# Side-chain replacements in an antibody Fv against a Sphingobacterium ankyrin repeat protein

Target, an ankyrin repeat domain-containing protein from Sphingobacterium: MALTLKIKKTETALEALRRSEIQQVKEYYRTINIDKTDRLNRTLLMNAIIYGELELAKWAIKHHANINHQDTTGLSALHVAVEKNEFDFVSLMLHSGVRVDLQDRFGNTALWRAMMDNVDINIINLLIQYHADPDLKNNYGISARDLLNEENHNWPILINIFNEKNPAYH

Starting Fv (heavy chain H: and light chain L:, each numbered sequentially; target residues have no prefix): VH: DVQLQESGPSLVKPSQTLSLTCSVTGDPISEDELSWIRKFPGNRLEYMGYVRYVGGTFYNPSLKSRISITRDTSKNQYYLDLNSVTTEDTATYYCANWDADYWGQGTLVTVSA VL: DIVLTQSPATLSVTPGNSVSLSCRASQSALKLLHWYQQKSHESPRLLIKYASNDESGIPSRFSGSGSGTDFTLSINSVETEDFGMYFCQQMLNNRQTFGGGTKLEIK

All structures and effects on binding here are computed estimates, not measurements.

## L:p.Tyr50Leu

L:Tyr50 in CDR-L2 rests against the target's Tyr140 and Ile142. With leucine here, the mutant is expected to be a weaker binder and is dropped. Leucine reaches both partners, so the loss may reflect a broad ring fitting this loop better.

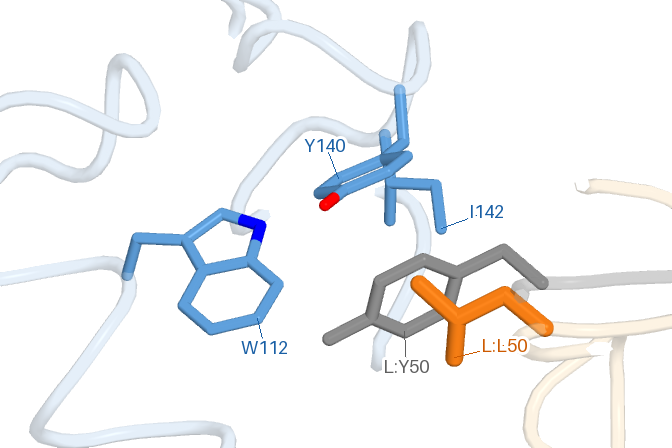
L:p.Tyr50Leu near Trp112, Tyr140 and Ile142, with the old side chain gray, the new one orange and target residues blue. Each close-up shows one of several predicted models, with close polar atoms joined by dashes; the description keeps to bonds found in a majority of the models.

## L:p.Gln27Arg

L:Gln27 in CDR-L1 lies against Glu151. Arginine leaves predicted binding essentially unchanged, so the starting design remains the current lead. A salt bridge to Glu151 forms, but perhaps barely repays the cost of shedding water.

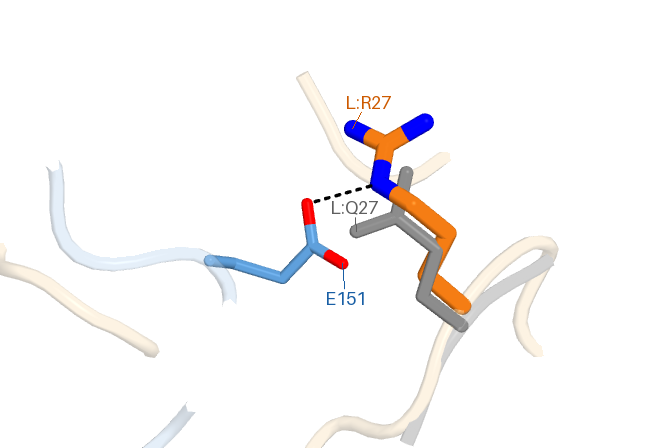
L:p.Gln27Arg beside Glu151.

## H:p.Asp32Tyr, L:p.Gln27Arg and L:p.Leu30Trp

In CDR-H1, H:Asp32 only grazes Arg105, Phe106 and Arg113. In CDR-L1, L:Gln27 touches Glu151, while L:Leu30 meets Leu147 and Asn149. The mutant is predicted to bind more weakly and is set aside.

H:Tyr32 contacts Leu75 and hydrogen-bonds to Glu83, and L:Arg27 pairs with Glu151, but L:Trp30 loses both of leucine's partners. That loss is a plausible cause, though it is not isolated.

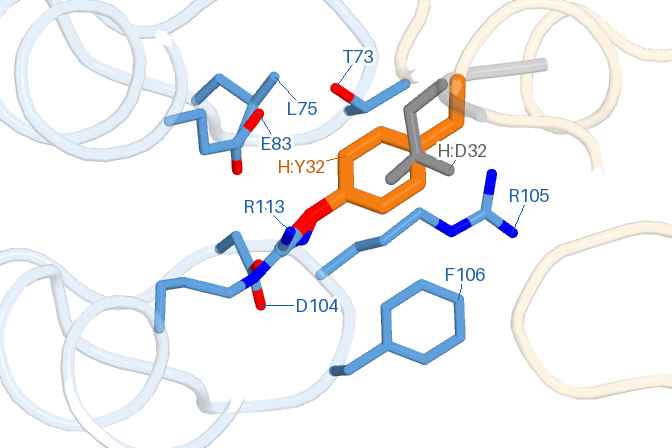
H:p.Asp32Tyr among Leu75, Glu83, Arg105, Phe106 and Arg113.

## H:p.Ser30Gln

H:Ser30 in CDR-H1 has no lasting contact with the target. Glutamine is expected to bind about equally well and is not kept. It reaches Thr73, a touch that seems to add little.

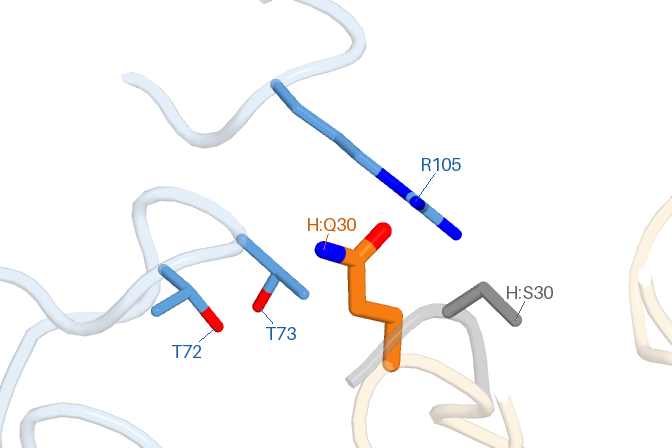
H:p.Ser30Gln near Thr72, Thr73 and Arg105.

## H:p.Pro28Tyr, H:p.Asp32Arg and H:p.Phe58Arg

H:Pro28 in CDR-H1 leans on Leu40, H:Asp32 skims Arg105, Phe106 and Arg113, and H:Phe58 in CDR-H2 makes no consistent contact. This mutant is predicted to bind more tightly and becomes the current lead, carrying all three replacements forward.

H:Tyr28 keeps Leu40, H:Arg32 finds no stable partner, and H:Arg58 brushes Asp117 and Asn118. These contacts do not explain the gain. Added positive charge may suit nearby acidic residues, but no single replacement can be credited.

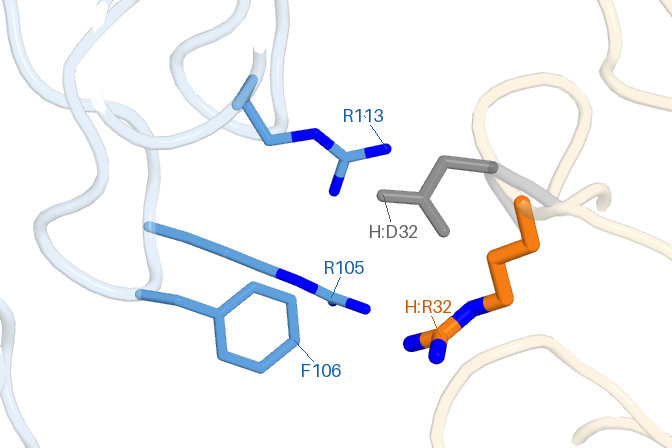
H:p.Asp32Arg near Arg105, Phe106 and Arg113.

## L:p.Leu30Ile

L:Leu30 sits against Leu147 and Asn149. Predicted binding holds steady with isoleucine, and leucine stays. The isomer gives up Asn149 but keeps Leu147, suggesting that the hydrophobic contact matters more.

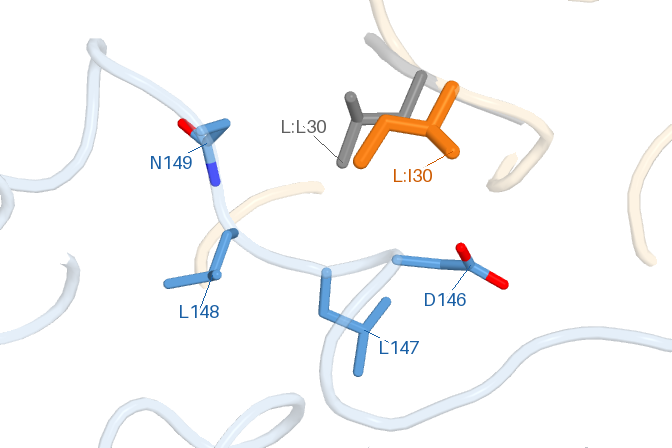
L:p.Leu30Ile alongside Asp146, Leu147, Leu148 and Asn149.

## L:p.Asn94Ser

L:Asn94 in CDR-L3 contacts Asp117 and hydrogen-bonds to its backbone. The serine mutant is expected to be a weaker binder, so asparagine stays. Serine bonds to Asp117 and the Met116 backbone, but neighboring L:Asn93 loses its bonds to Asn149 and Asn152, which may outweigh the new ones.

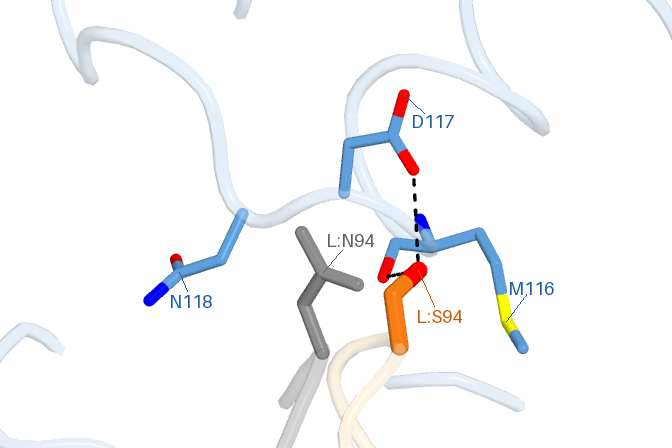
L:p.Asn94Ser near Met116, Asp117 and Asn118.

## H:p.Arg52His, H:p.Asp99Leu and L:p.Lys49Thr

H:Arg52 in CDR-H2 touches Glu83 and forms a salt bridge with Asp117, despite the like charge of nearby Arg113. H:Asp99 in CDR-H3 contacts Phe106, and framework residue L:Lys49 lies against and hydrogen-bonds to Tyr140. The combination is predicted to bind more weakly and is discarded.

H:His52 bonds to Glu83 but lacks the salt bridge, H:Leu99 keeps Phe106, and L:Thr49 lets go of Tyr140. Either loss could contribute.

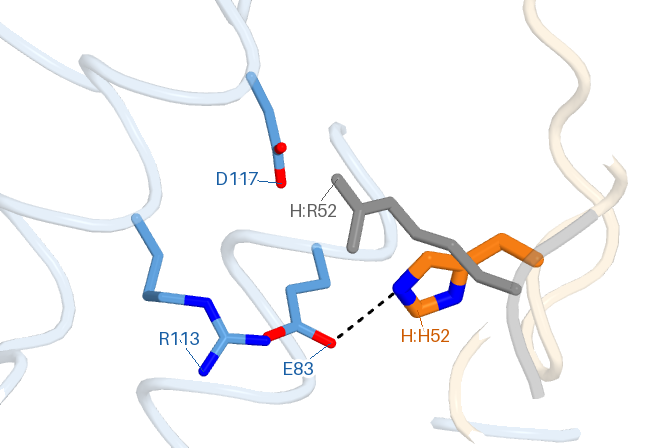
H:p.Arg52His among Glu83, Arg113 and Asp117.

## H:p.Tyr53Glu, H:p.Val54Leu and L:p.Asn93Gln

In CDR-H2, H:Tyr53 lies on Arg42 and Ile50, while H:Val54 contacts Glu83 and Lys84, with a backbone hydrogen bond to the latter. L:Asn93 in CDR-L3 bonds to Asn149 and Asn152. A weaker binder is expected, and the current lead stands.

H:Glu53 pairs with Arg113 and bonds to Thr73, but approaches the like-charged Asp71. H:Leu54 contacts Ile50, Val80 and Glu83, and L:Gln93 turns to Asn118. The new contacts apparently fail to make up for the old.

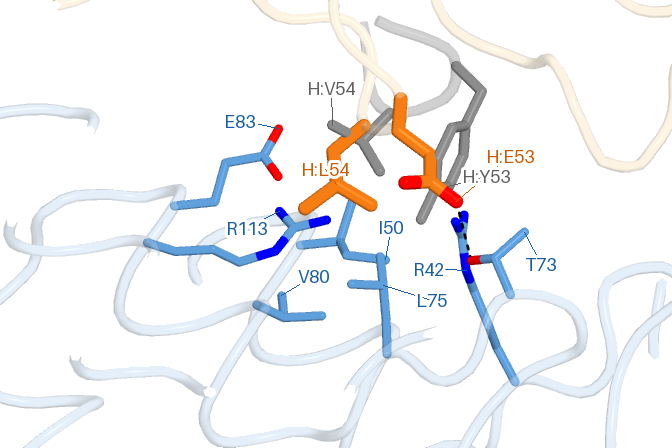
H:p.Tyr53Glu and H:p.Val54Leu near Arg42, Ile50, Glu83 and Arg113, with the old binder laid onto the new pose.

## L:p.Tyr50Gly

L:Tyr50 covers Tyr140 and Ile142. With glycine, the mutant is predicted to bind far more weakly and is rejected. Only a faint touch on Tyr140 survives here, and L:Leu30 slips off Leu147. Together with the leucine result, this suggests the site rewards a large, flat side chain.

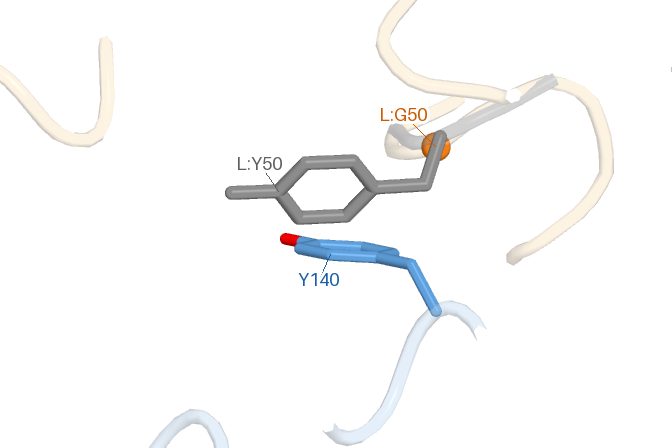
L:p.Tyr50Gly beside Tyr140, with the old binder laid onto the new pose.

## H:p.Tyr53Ala, H:p.Asp99Trp and L:p.Leu30Pro

H:Tyr53 contacts Arg42 and Ile50, H:Asp99 meets Phe106, and L:Leu30 touches Leu147 and Asn149. The mutant is expected to be a much weaker binder and goes no further.

The Fv shifts on the target. H:Trp99 adds Trp112 to its Phe106 contact, but H:Ala53 and L:Pro30 lose their former partners. Lost packing on both chains probably contributes.

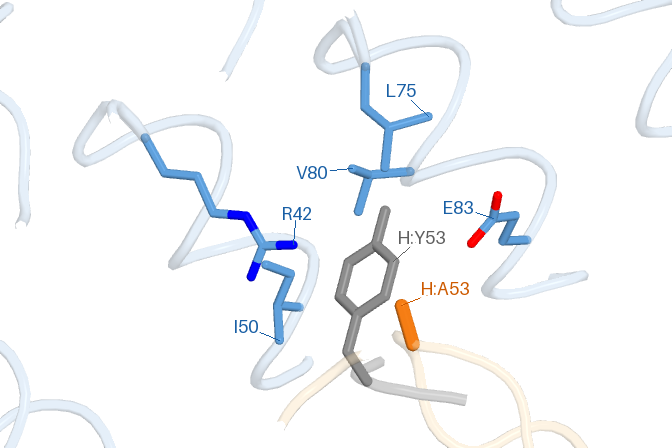
H:p.Tyr53Ala near Arg42, Ile50, Leu75, Val80 and Glu83.

## L:p.Asn93Gln

L:Asn93, which hydrogen-bonds to Asn149 and Asn152, is now replaced alone. The mutant is predicted to bind much more weakly, so asparagine is retained. Glutamine makes neither bond and only skims Met116, Asn118 and Asn152. Its extra methylene probably pushes the amide out of register.

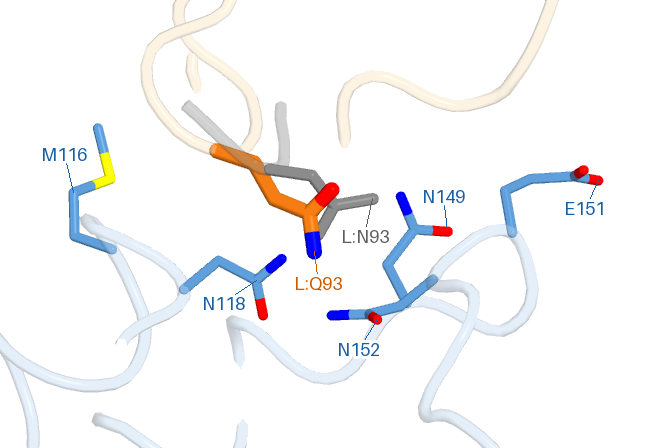
L:p.Asn93Gln among Met116, Asn118, Asn149 and Asn152.

## L:p.Leu32Trp

L:Leu32 in CDR-L1 nestles against Met116 and Leu147. Tryptophan is expected to make a far weaker binder and is not adopted. The mutant cannot be placed reliably on the target, so its contacts are unknown; the indole may simply be too large.

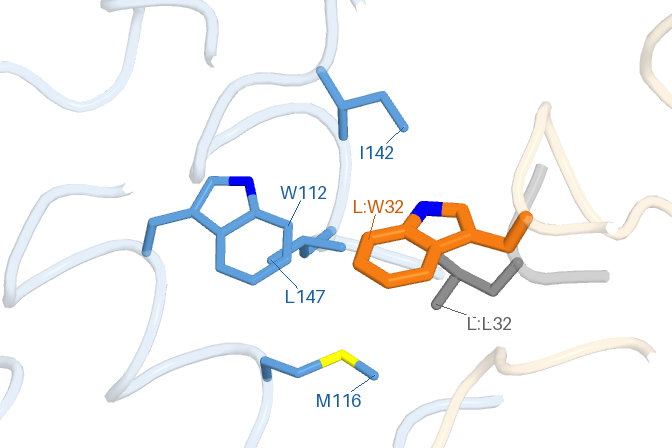
L:p.Leu32Trp near Trp112, Met116, Ile142 and Leu147.

## H:p.Asp99Gly

H:Asp99 rests on Phe106. Glycine makes little difference to predicted binding, and the current lead is unchanged. The Phe106 contact disappears, as does the bond from L:Lys49 to Tyr140, so neither seems essential.

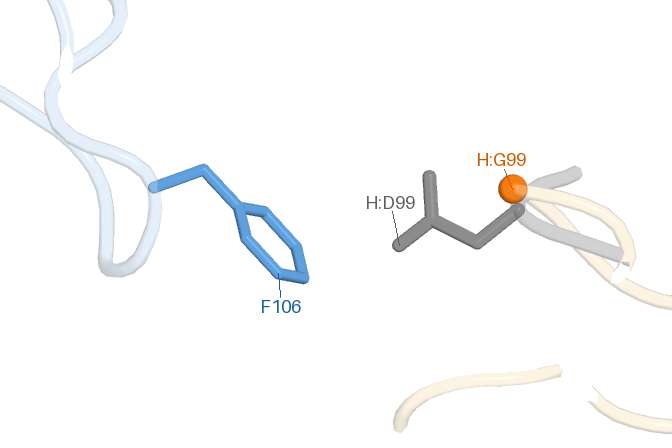
H:p.Asp99Gly beside Phe106.

## H:p.Tyr53Leu, H:p.Arg58Thr and L:p.Leu30Asp

H:Tyr53 lies on Arg42 and Ile50, H:Arg58 brushes Asp117 and Asn118, and L:Leu30 meets Leu147 and Asn149. This mutant is predicted to bind far more weakly and is abandoned.

H:Leu53 keeps both partners, H:Thr58 has none, and L:Asp30 merely grazes Asp146. A carboxylate seems ill suited to a spot between hydrophobic Leu147 and acidic Asp146, though the other replacements may share responsibility.

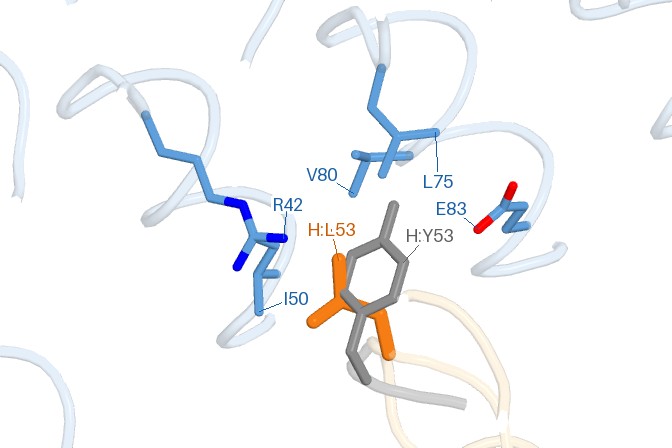
H:p.Tyr53Leu near Arg42, Ile50, Leu75, Val80 and Glu83.

## L:p.Lys49Ile

L:Lys49 both leans on Tyr140 and hydrogen-bonds to it. The isoleucine mutant is expected to be a comparable binder and is not carried forward. It retains the packing without the bond, so nonpolar contact appears sufficient.

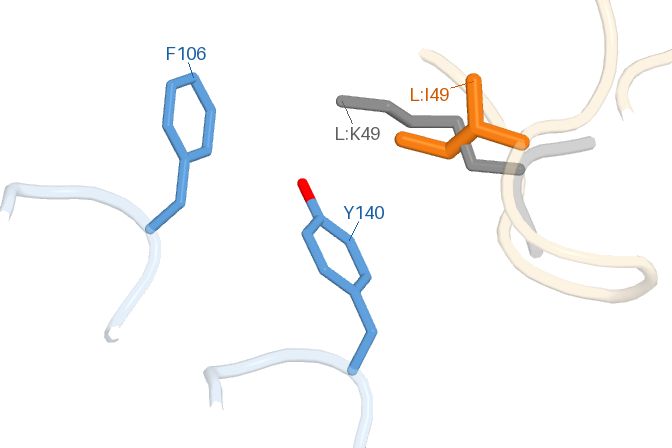
L:p.Lys49Ile near Phe106 and Tyr140.

## H:p.Val54Phe

H:Val54 contacts the helical residues Glu83 and Lys84 and makes a backbone hydrogen bond to Lys84. With phenylalanine, the mutant is predicted to bind more tightly and becomes the current lead.

The ring keeps both partners, probably covering more of their aliphatic stems, and H:Tyr53 gains contact with Glu83. The gain comes despite losing that backbone bond, the hold of L:Asn93 on Asn152, and the bond from L:Asn94 to the Asp117 backbone.

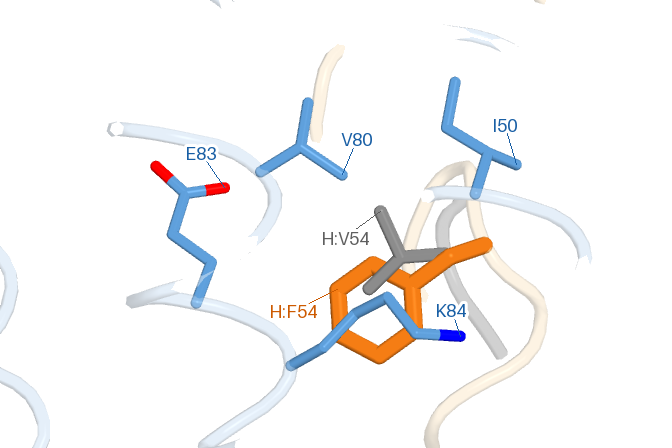
H:p.Val54Phe near Ile50, Val80, Glu83 and Lys84.

## The final design

The best design carries H:p.Pro28Tyr, H:p.Asp32Arg, H:p.Phe58Arg and H:p.Val54Phe, and is expected to be a much stronger binder than the starting Fv. In its confidently modelled interface, H:Arg32 now forms salt bridges with Glu83 and Asp104, and H:Tyr53 hydrogen-bonds to Glu83.

Final sequence: VH: DVQLQESGPSLVKPSQTLSLTCSVTGDYISERELSWIRKFPGNRLEYMGYVRYFGGTRYNPSLKSRISITRDTSKNQYYLDLNSVTTEDTATYYCANWDADYWGQGTLVTVSA VL: DIVLTQSPATLSVTPGNSVSLSCRASQSALKLLHWYQQKSHESPRLLIKYASNDESGIPSRFSGSGSGTDFTLSINSVETEDFGMYFCQQMLNNRQTFGGGTKLEIK

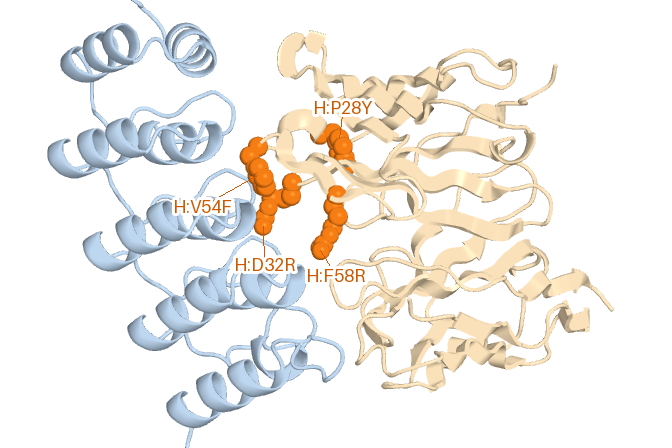
The final complex, with the target pale blue, the binder pale orange and side chains that differ from the start as orange spheres.

## What the target wants from a binder

The predictions favor aromatic rings at H:Phe54, over Glu83 and Lys84, and at L:Tyr50, over Tyr140 and Ile142. Around Met116 and Leu147 they favor moderate aliphatic side chains: leucine at L:32 and leucine or isoleucine at L:30. L:Asn93 appears to need its short amide to reach Asn149, and L:94 does better with asparagine than serine.

Evidence from combined replacements only, and therefore less certain, supports H:Tyr53 against Ile50, H:Arg52 opposite Asp117, and H:Arg32 near Glu83 and Asp104. H:Trp98 lies on Phe106 in the final model but is never varied.

The predictions argue against shrinking L:Tyr50, lengthening L:Asn93 or crowding L:32 with tryptophan, and more tentatively against tryptophan, proline or aspartate at L:30. The single replacements at L:27, L:49, H:30 and H:99 change little, so an added contact, even a salt bridge, need not improve predicted binding.